The binder covered a largely helical surface of the bacterial RelE/StbE replicon stabilization toxin, where aromatic and aliphatic side chains lay among polar ones, along with a strand and loop near the N-terminus.

Target sequence: MAERFAIRLSKSAEKFLYKLPAKQFKQITTKIFSLQIEPRPQDCKLLKGQEGLYRVDQGEYRIIYEITDDTIEVFRVGKRNDDEVYENL

Starting nanobody (VHH): EVQLLESGGGEVQPGGSLRLSCAASGFTFDKYFMHWYRQAPGKQREWVSTIISETFAKYAESVKGRFTISRDNAKNTLYLQMSSLRAEDTAVYYCARFDLANPEKLVWGQGTLVTVKP

Here is the predicted structure of the unmutated complex.
Amino acid sequence: MAERFAIRLSKSAEKFLYKLPAKQFKQITTKIFSLQIEPRPQDCKLLKGQEGLYRVDQGEYRIIYEITDDTIEVFRVGKRNDDEVYENL
Amino acid sequence: EVQLLESGGGEVQPGGSLRLSCAASGFTFDKYFMHWYRQAPGKQREWVSTIISETFAKYAESVKGRFTISRDNAKNTLYLQMSSLRAEDTAVYYCARFDLANPEKLVWGQGTLVTVKP
């Protein structure tokens, strides 16, 4: 495979990213971009009970995503200690 | 071969406007977040703005409300519309994309100089 995955963000993820301070925004978007190259990094986890959804963490934040044929679908970004990141998955 | 080529820089008076362009080639443009950074003389490169999609962009506080990032995916071109320019906006402006080999690094264009004259 000579290409990399596209990134798509849910509206929920966009709203969360929009509110982040610049430092955290850079850190989180760098982590999301790294998924384009390695969609299952060493630190990813498959979510129990949510078939096909993965999580990775960056600092205090958690990214919930799905891998399709050519796309990383980011469904949620939130704080890793906040149950809201899992709502309505 | 990834290429990023900025243009549109020049001299402008305070309060003026410029539109920068970045022509991209050698990659699938619409799959990448695109960035503008700038480097003033004697300073480190600093983040200016990021665009993730045609409808989602974010800005450094120092430029918010004055600069607008946009992209035309059909033309593989990134833009920065700058207005209400100030002396502190004087810098070489770079467009950038994440480096696939090392996503903590960026692939840079050659830059375009913006000078806001006193």

The structures, and every verdict on whether binding rose, fell or held, were computed rather than measured. Numbering runs sequentially along each chain, without an antibody scheme, and all substitutions were in the binder.

## Mutant 1: position 56

The first substitution was F to K at position 56, in CDR2. The starting design had no reliable pose, so the phenylalanine's contacts were unknown. By the score, the mutant was inferior to the start. It could not be placed reliably either, leaving no structural explanation.

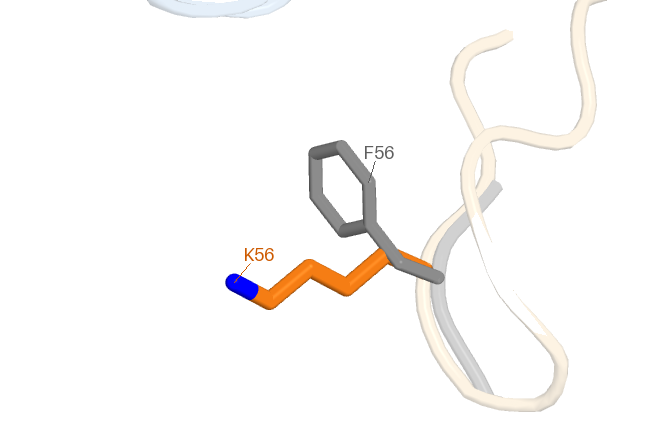
F to K at position 56, with the old binder laid onto the new pose, the old side chain gray and the new orange; target residues, blue in close-ups, were too distant to draw. Here and below, any dashes link polar atoms that lie close in one sampled model; the text goes by what most predictions agree on, which may be fewer bonds.

## Mutant 2: positions 32, 98 and 103

This mutant combined Y to W at position 32 in CDR1 with F to S at position 98 and P to D at position 103 in CDR3, all with unknown prior contacts. It scored as inferior to the start. Its pose remained uncertain, and no single substitution could be blamed.

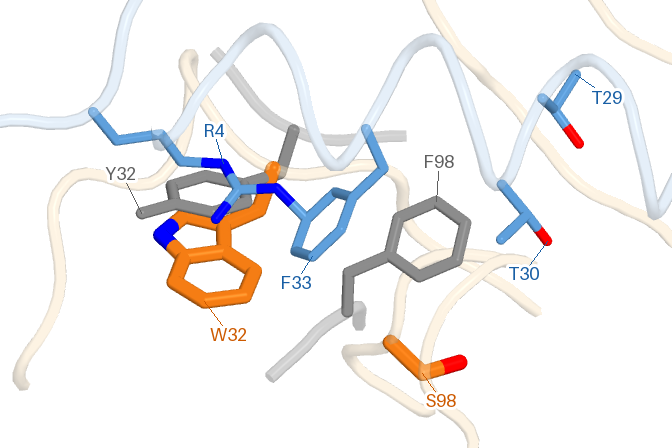
Y to W at position 32 and F to S at position 98, with target R4, T29, T30 and F33.

## Mutant 3: position 54

E to S at position 54 replaced an acidic CDR2 residue whose contacts were likewise unknown. The result was far superior by the score and became the best design so far. The serine made no consistent target contact, so the gain may have come from removing an unfavorable charge or bulk.

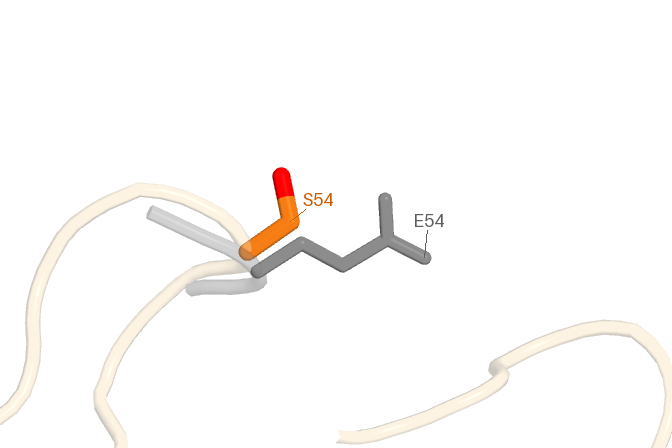
E to S at position 54, with no target residue close enough to draw.

## Mutant 4: position 99

D to T at position 99 altered a CDR3 residue that only grazed target F33. The score rated it far inferior to the best design so far. Threonine grazed the same ring, but binder K31 lost its hydrogen bond to the backbone of target E3 and its packing against target F5. The acidic side chain may have helped position CDR1 indirectly.

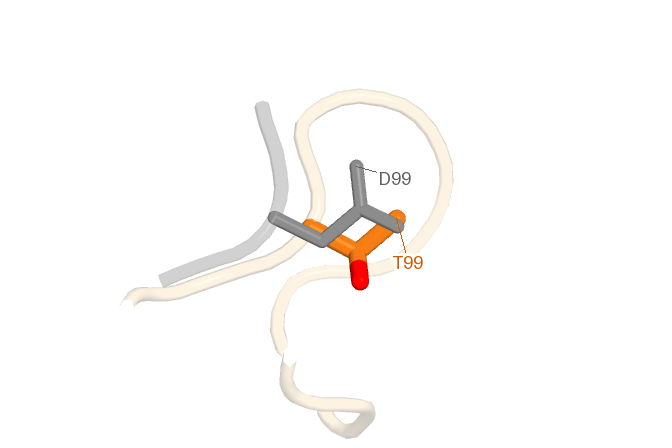
D to T at position 99, with no target residue near enough to show.

## Mutant 5: positions 58, 98 and 99

K to F at position 58 came with F to Y at position 98 and D to Y at position 99. Binder K58 had hydrogen-bonded to the backbone of target Y18 and L20 and rested on target F25. Binder F98 had covered target T29, T30 and F33, the last also brushed by binder D99. The combination was far inferior by the score and had no dependable pose. A phenylalanine side chain cannot donate lysine's hydrogen bonds, one possible cause among several.

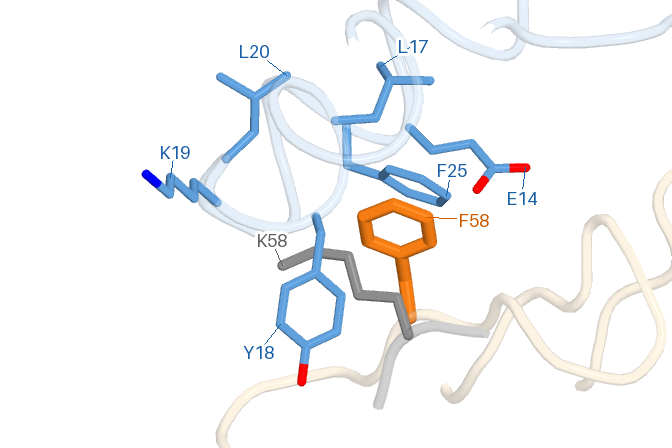
K to F at position 58, with target E14, L17, Y18, K19, L20 and F25.

## Mutant 6: position 56

F to V at position 56 replaced a ring that lay against target E14, L17, Y18 and F25. This mutant proved far inferior by the score, and its placement became uncertain. Valine, although hydrophobic, was probably too short to span that patch.

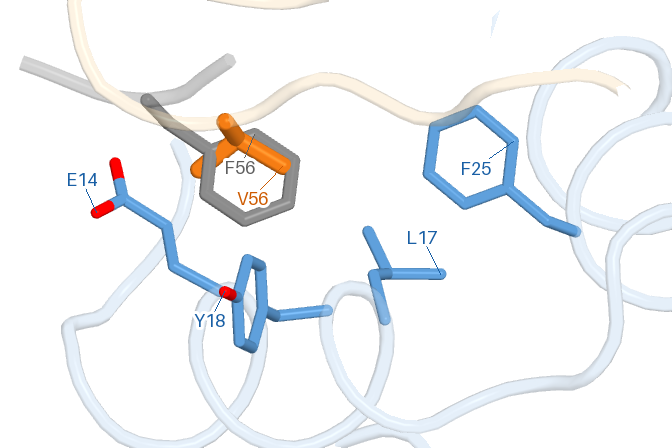
F to V at position 56, with target E14, L17, Y18 and F25.

## Mutant 7: positions 33, 56 and 103

The substitutions were F to M at position 33, F to I at position 56 and P to M at position 103. Binder F33 had contacted target I7, T29 and I32; binder F56, the patch around target Y18; and binder P103, target F33, S34 and I37. By the score, the trio was far inferior. No reliable pose emerged. Given the valine result, losing the ring at position 56 plausibly contributed.

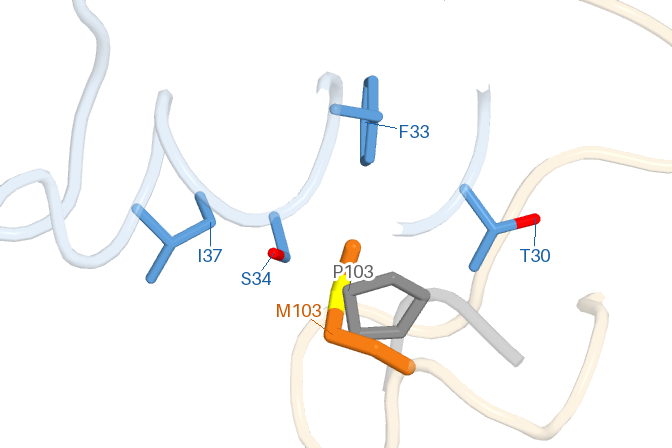
P to M at position 103, with target T30, F33, S34 and I37.

## Mutant 8: position 27

In CDR1, F to N at position 27 changed a residue that scarcely reached target E3. The mutant ranked as inferior by the score. Asparagine held no lasting contact, and binder T28 and Y32 lost their hydrogen bonds to target E3, although binder K31 gained one to the backbone of target R4. The phenylalanine probably supported the loop's shape.

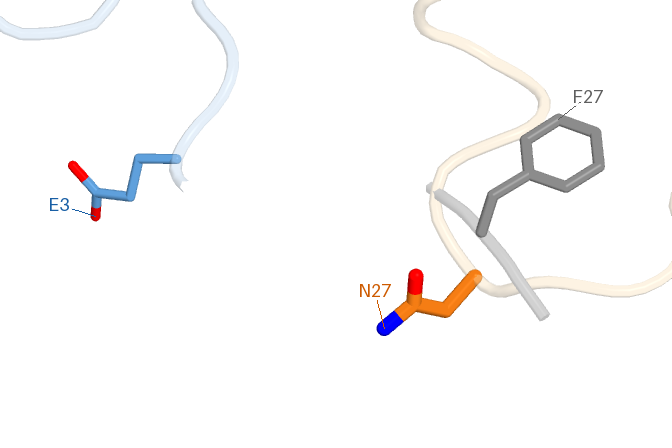
F to N at position 27, with target E3.

## Mutant 9: position 32

Y to F at position 32 removed the hydroxyl from a residue that hydrogen-bonded to target E3 and leaned against target E3 and F33. The score was essentially unchanged, and tyrosine stayed. Phenylalanine kept both packing contacts without the hydrogen bond, while binder L100 lost touch with target M1. The hydroxyl apparently added little.

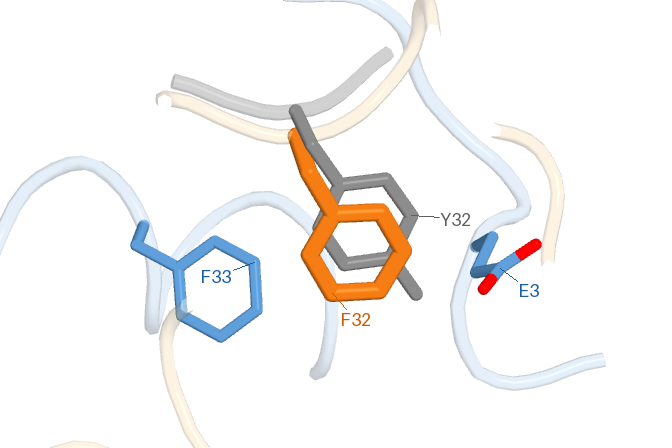
Y to F at position 32, with target E3 and F33.

## Mutant 10: positions 50, 56 and 58

CDR2 received T to I at position 50, F to T at position 56 and K to V at position 58. All three original residues met target F25, with the phenylalanine also covering target E14, L17 and Y18 and the lysine bonding to the target backbone. The outcome was far inferior by the score, with no trustworthy pose. Short, branched side chains probably could not replace the ring or the lysine's reach, though the effects were not separated.

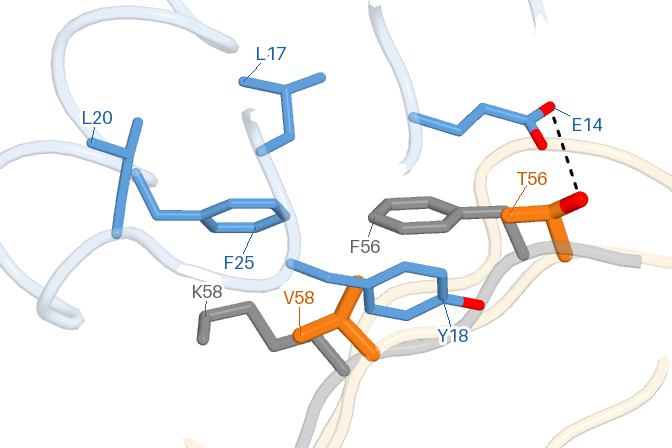
F to T at position 56 and K to V at position 58, with target E14, L17, Y18, L20 and F25.

## Mutant 11: position 52

I to L at position 52 moved the branch point of a side chain touching target L9. Leucine was superior by the score and was carried forward. It reached target I7 as well as L9. Binder T55 gained a hydrogen bond to target E14, and binder Y32 and F56 gained packing against target Q36 and L9, respectively, while binder K31 lost contacts with target E3 and F5. Leucine's shape seemingly suited the hydrophobic side of the strand better.

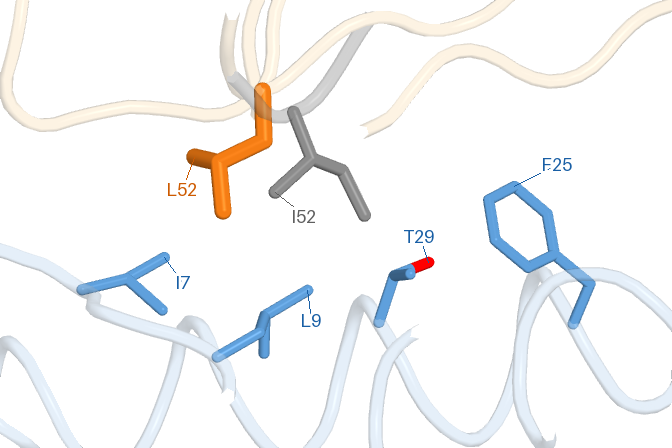
I to L at position 52, with target I7, L9, F25 and T29.

## Mutant 12: position 33

F to I at position 33 exchanged the CDR1 ring seated against target I7, T29 and I32. The score marked this mutant as far inferior, and it could not be positioned with confidence. The site probably needed a large, flat side chain beyond simple hydrophobicity.

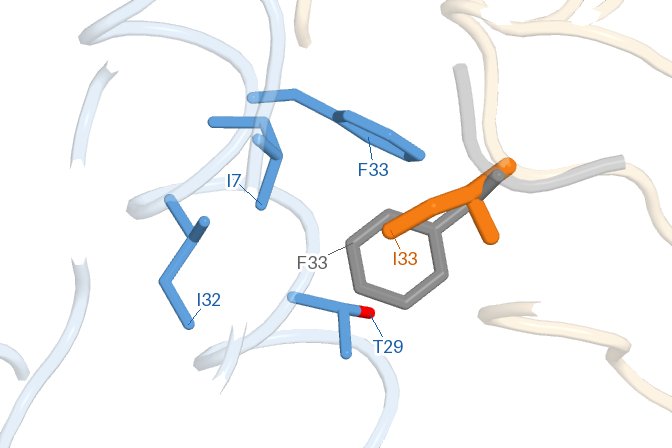
F to I at binder position 33, with target I7, T29, I32 and F33.

## Mutant 13: position 103

P to Y at position 103 replaced a proline that, in the best design so far, touched only target F33. The two designs were comparable by the score, so proline remained. Tyrosine reached target F33, S34 and I37, but the broader contact brought no predicted gain in binding.

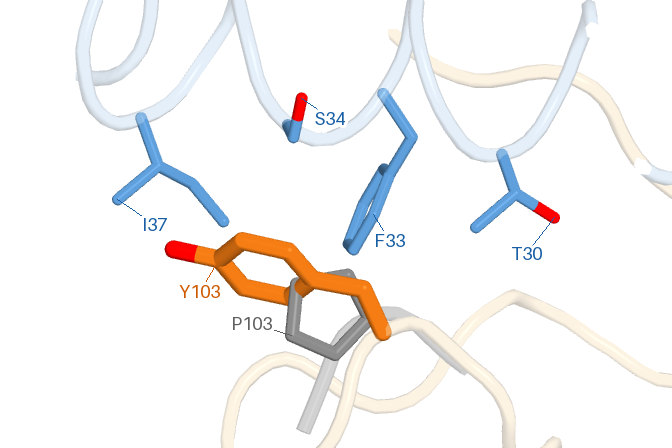
P to Y at position 103, with target T30, F33, S34 and I37.

## Mutant 14: positions 30, 98 and 99

D to S at position 30 accompanied F to P at position 98 and D to E at position 99. Binder D30 had no stable contact, binder F98 lay on target T29, T30 and F33, and binder D99 skimmed target F33. Superior by the score, this mutant became the best design so far.

Serine still had no steady partner, proline touched only target F33, and glutamate skimmed that ring. Binder F33 gained contact with target F33, and binder L52 with target F25 and T29. Binder K31, Y32 and W47 lost packing against target A6, Q36 and F25, respectively. The central hydrophobic residues may have settled more snugly, but no substitution could be credited alone.

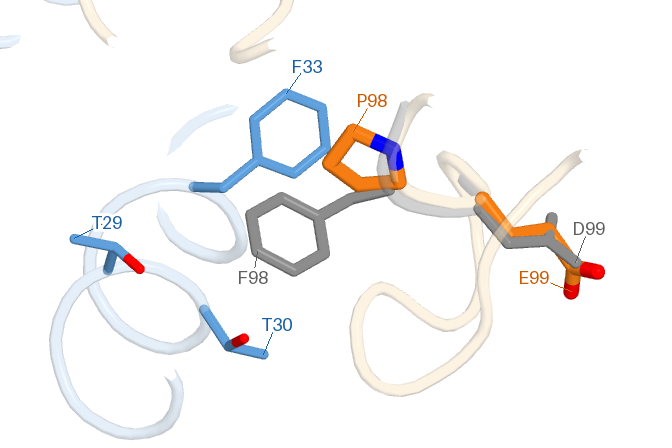
F to P at position 98 and D to E at position 99, with target T29, T30 and F33.

## Mutant 15: position 100

L to T at position 100 changed a CDR3 residue spanning target M1, F33 and I37. It came out inferior by the score. Threonine retained only target I37, presumably being too small and polar to bridge these nonpolar side chains.

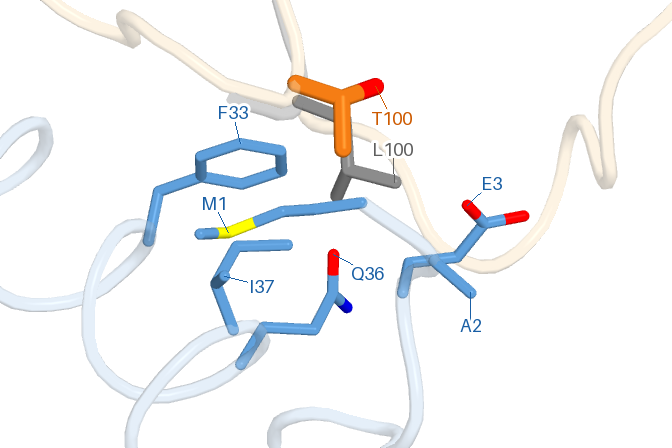
L to T at position 100, with target M1, A2, E3, F33, Q36 and I37.

## Mutant 16: position 55

T to I at position 55 involved a CDR2 residue that by then only brushed target E14. By the score, the mutant was far inferior. Isoleucine made no persistent contact, a small difference that did not explain so large a drop.

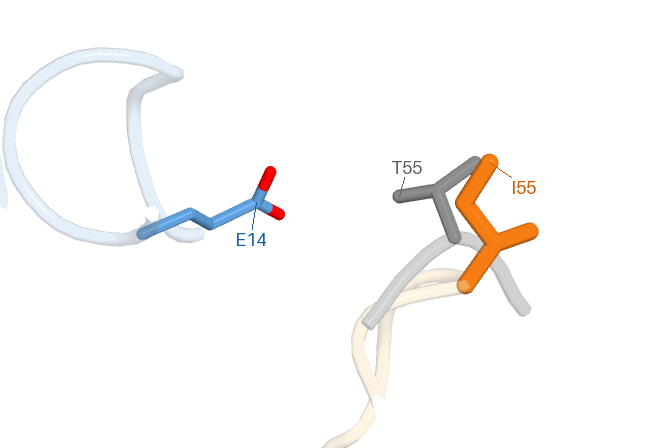
T to I at position 55, with target E14.

## Mutant 17: positions 27, 32 and 58

This mutant carried F to R at position 27, Y to W at position 32 and K to R at position 58. Binder F27 had grazed target E3, binder Y32 had engaged target E3 and F33, and binder K58 had contacted target Y18, L20 and F25. The set was far inferior by the score and lacked a reliable pose. A disturbed CDR1 or a poor fit for the bulkier R58 could have been responsible.

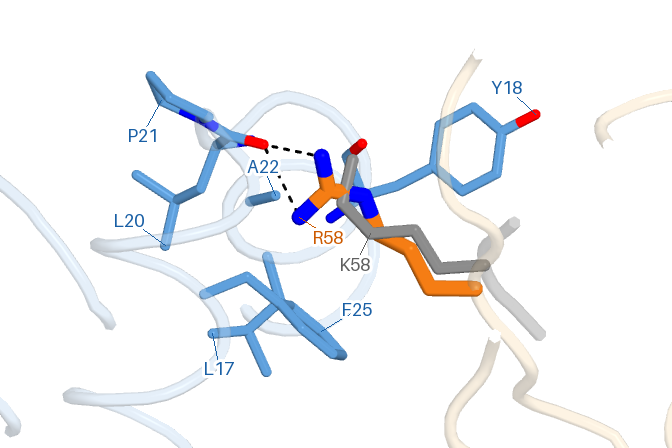
K to R at position 58, with target L17, Y18, L20, P21, A22 and F25.

## Mutant 18: position 31

K to V at position 31 shortened a residue that lay along target E3 and F5 and hydrogen-bonded through its backbone to target Q36. Valine was far inferior by the score. The backbone bond survived but the packing did not, and binder L52 and P103 lost contact with target L9 and S34, respectively. Lysine's length, and perhaps its charge near target E3, may have steadied the wider interface.

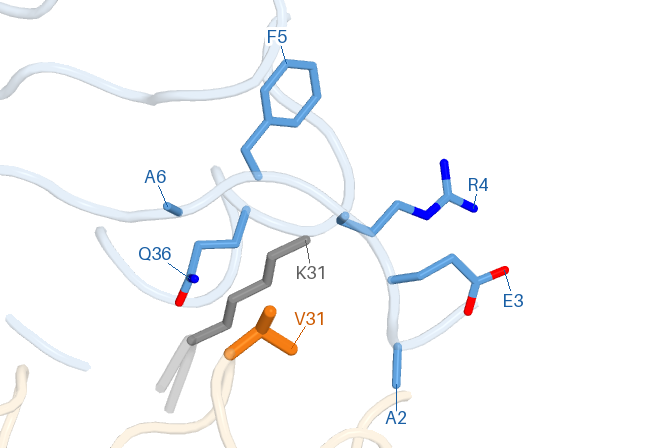
K to V at position 31, with target A2, E3, R4, F5, A6 and Q36.

## The overall best design

Mutant 14 ranked highest, far superior to the start by the score and with a confidently predicted interface. It carried S30, L52, S54, P98 and E99.

Final sequence: EVQLLESGGGEVQPGGSLRLSCAASGFTFSKYFMHWYRQAPGKQREWVSTILSSTFAKYAESVKGRFTISRDNAKNTLYLQMSSLRAEDTAVYYCARPELANPEKLVWGQGTLVTVKP

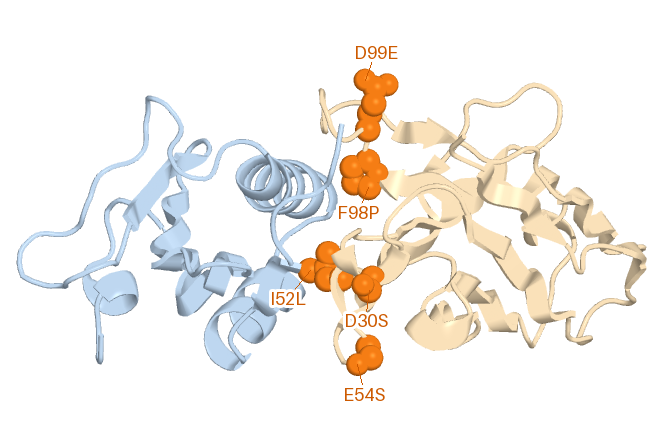
The whole final complex, with the target pale blue, the binder pale orange and side chains that differ from the start as orange spheres.

The predictions favored a hydrophobic center built on two binder phenylalanines: F33 against target I7, T29, I32 and F33, and F56 against target E14, L17, Y18 and F25. They preferred leucine at position 52, beside target L9, F25 and T29, and at position 100, across target M1, F33 and I37. Around that center, binder K31 lay along the target's N-terminal loop, and binder K58 hydrogen-bonded to the target backbone, though it was never varied alone. Position 32 accepted Y or F, and position 103 P or Y.

Residues with little direct contact also mattered: the predictions favored binder F27, S54 and T55, and probably an acidic residue at position 99. They argued against glutamate at position 54, isoleucine at position 55, and trading the rings at positions 33 and 56 or the longer side chains at positions 31 and 100 for compact, beta-branched ones.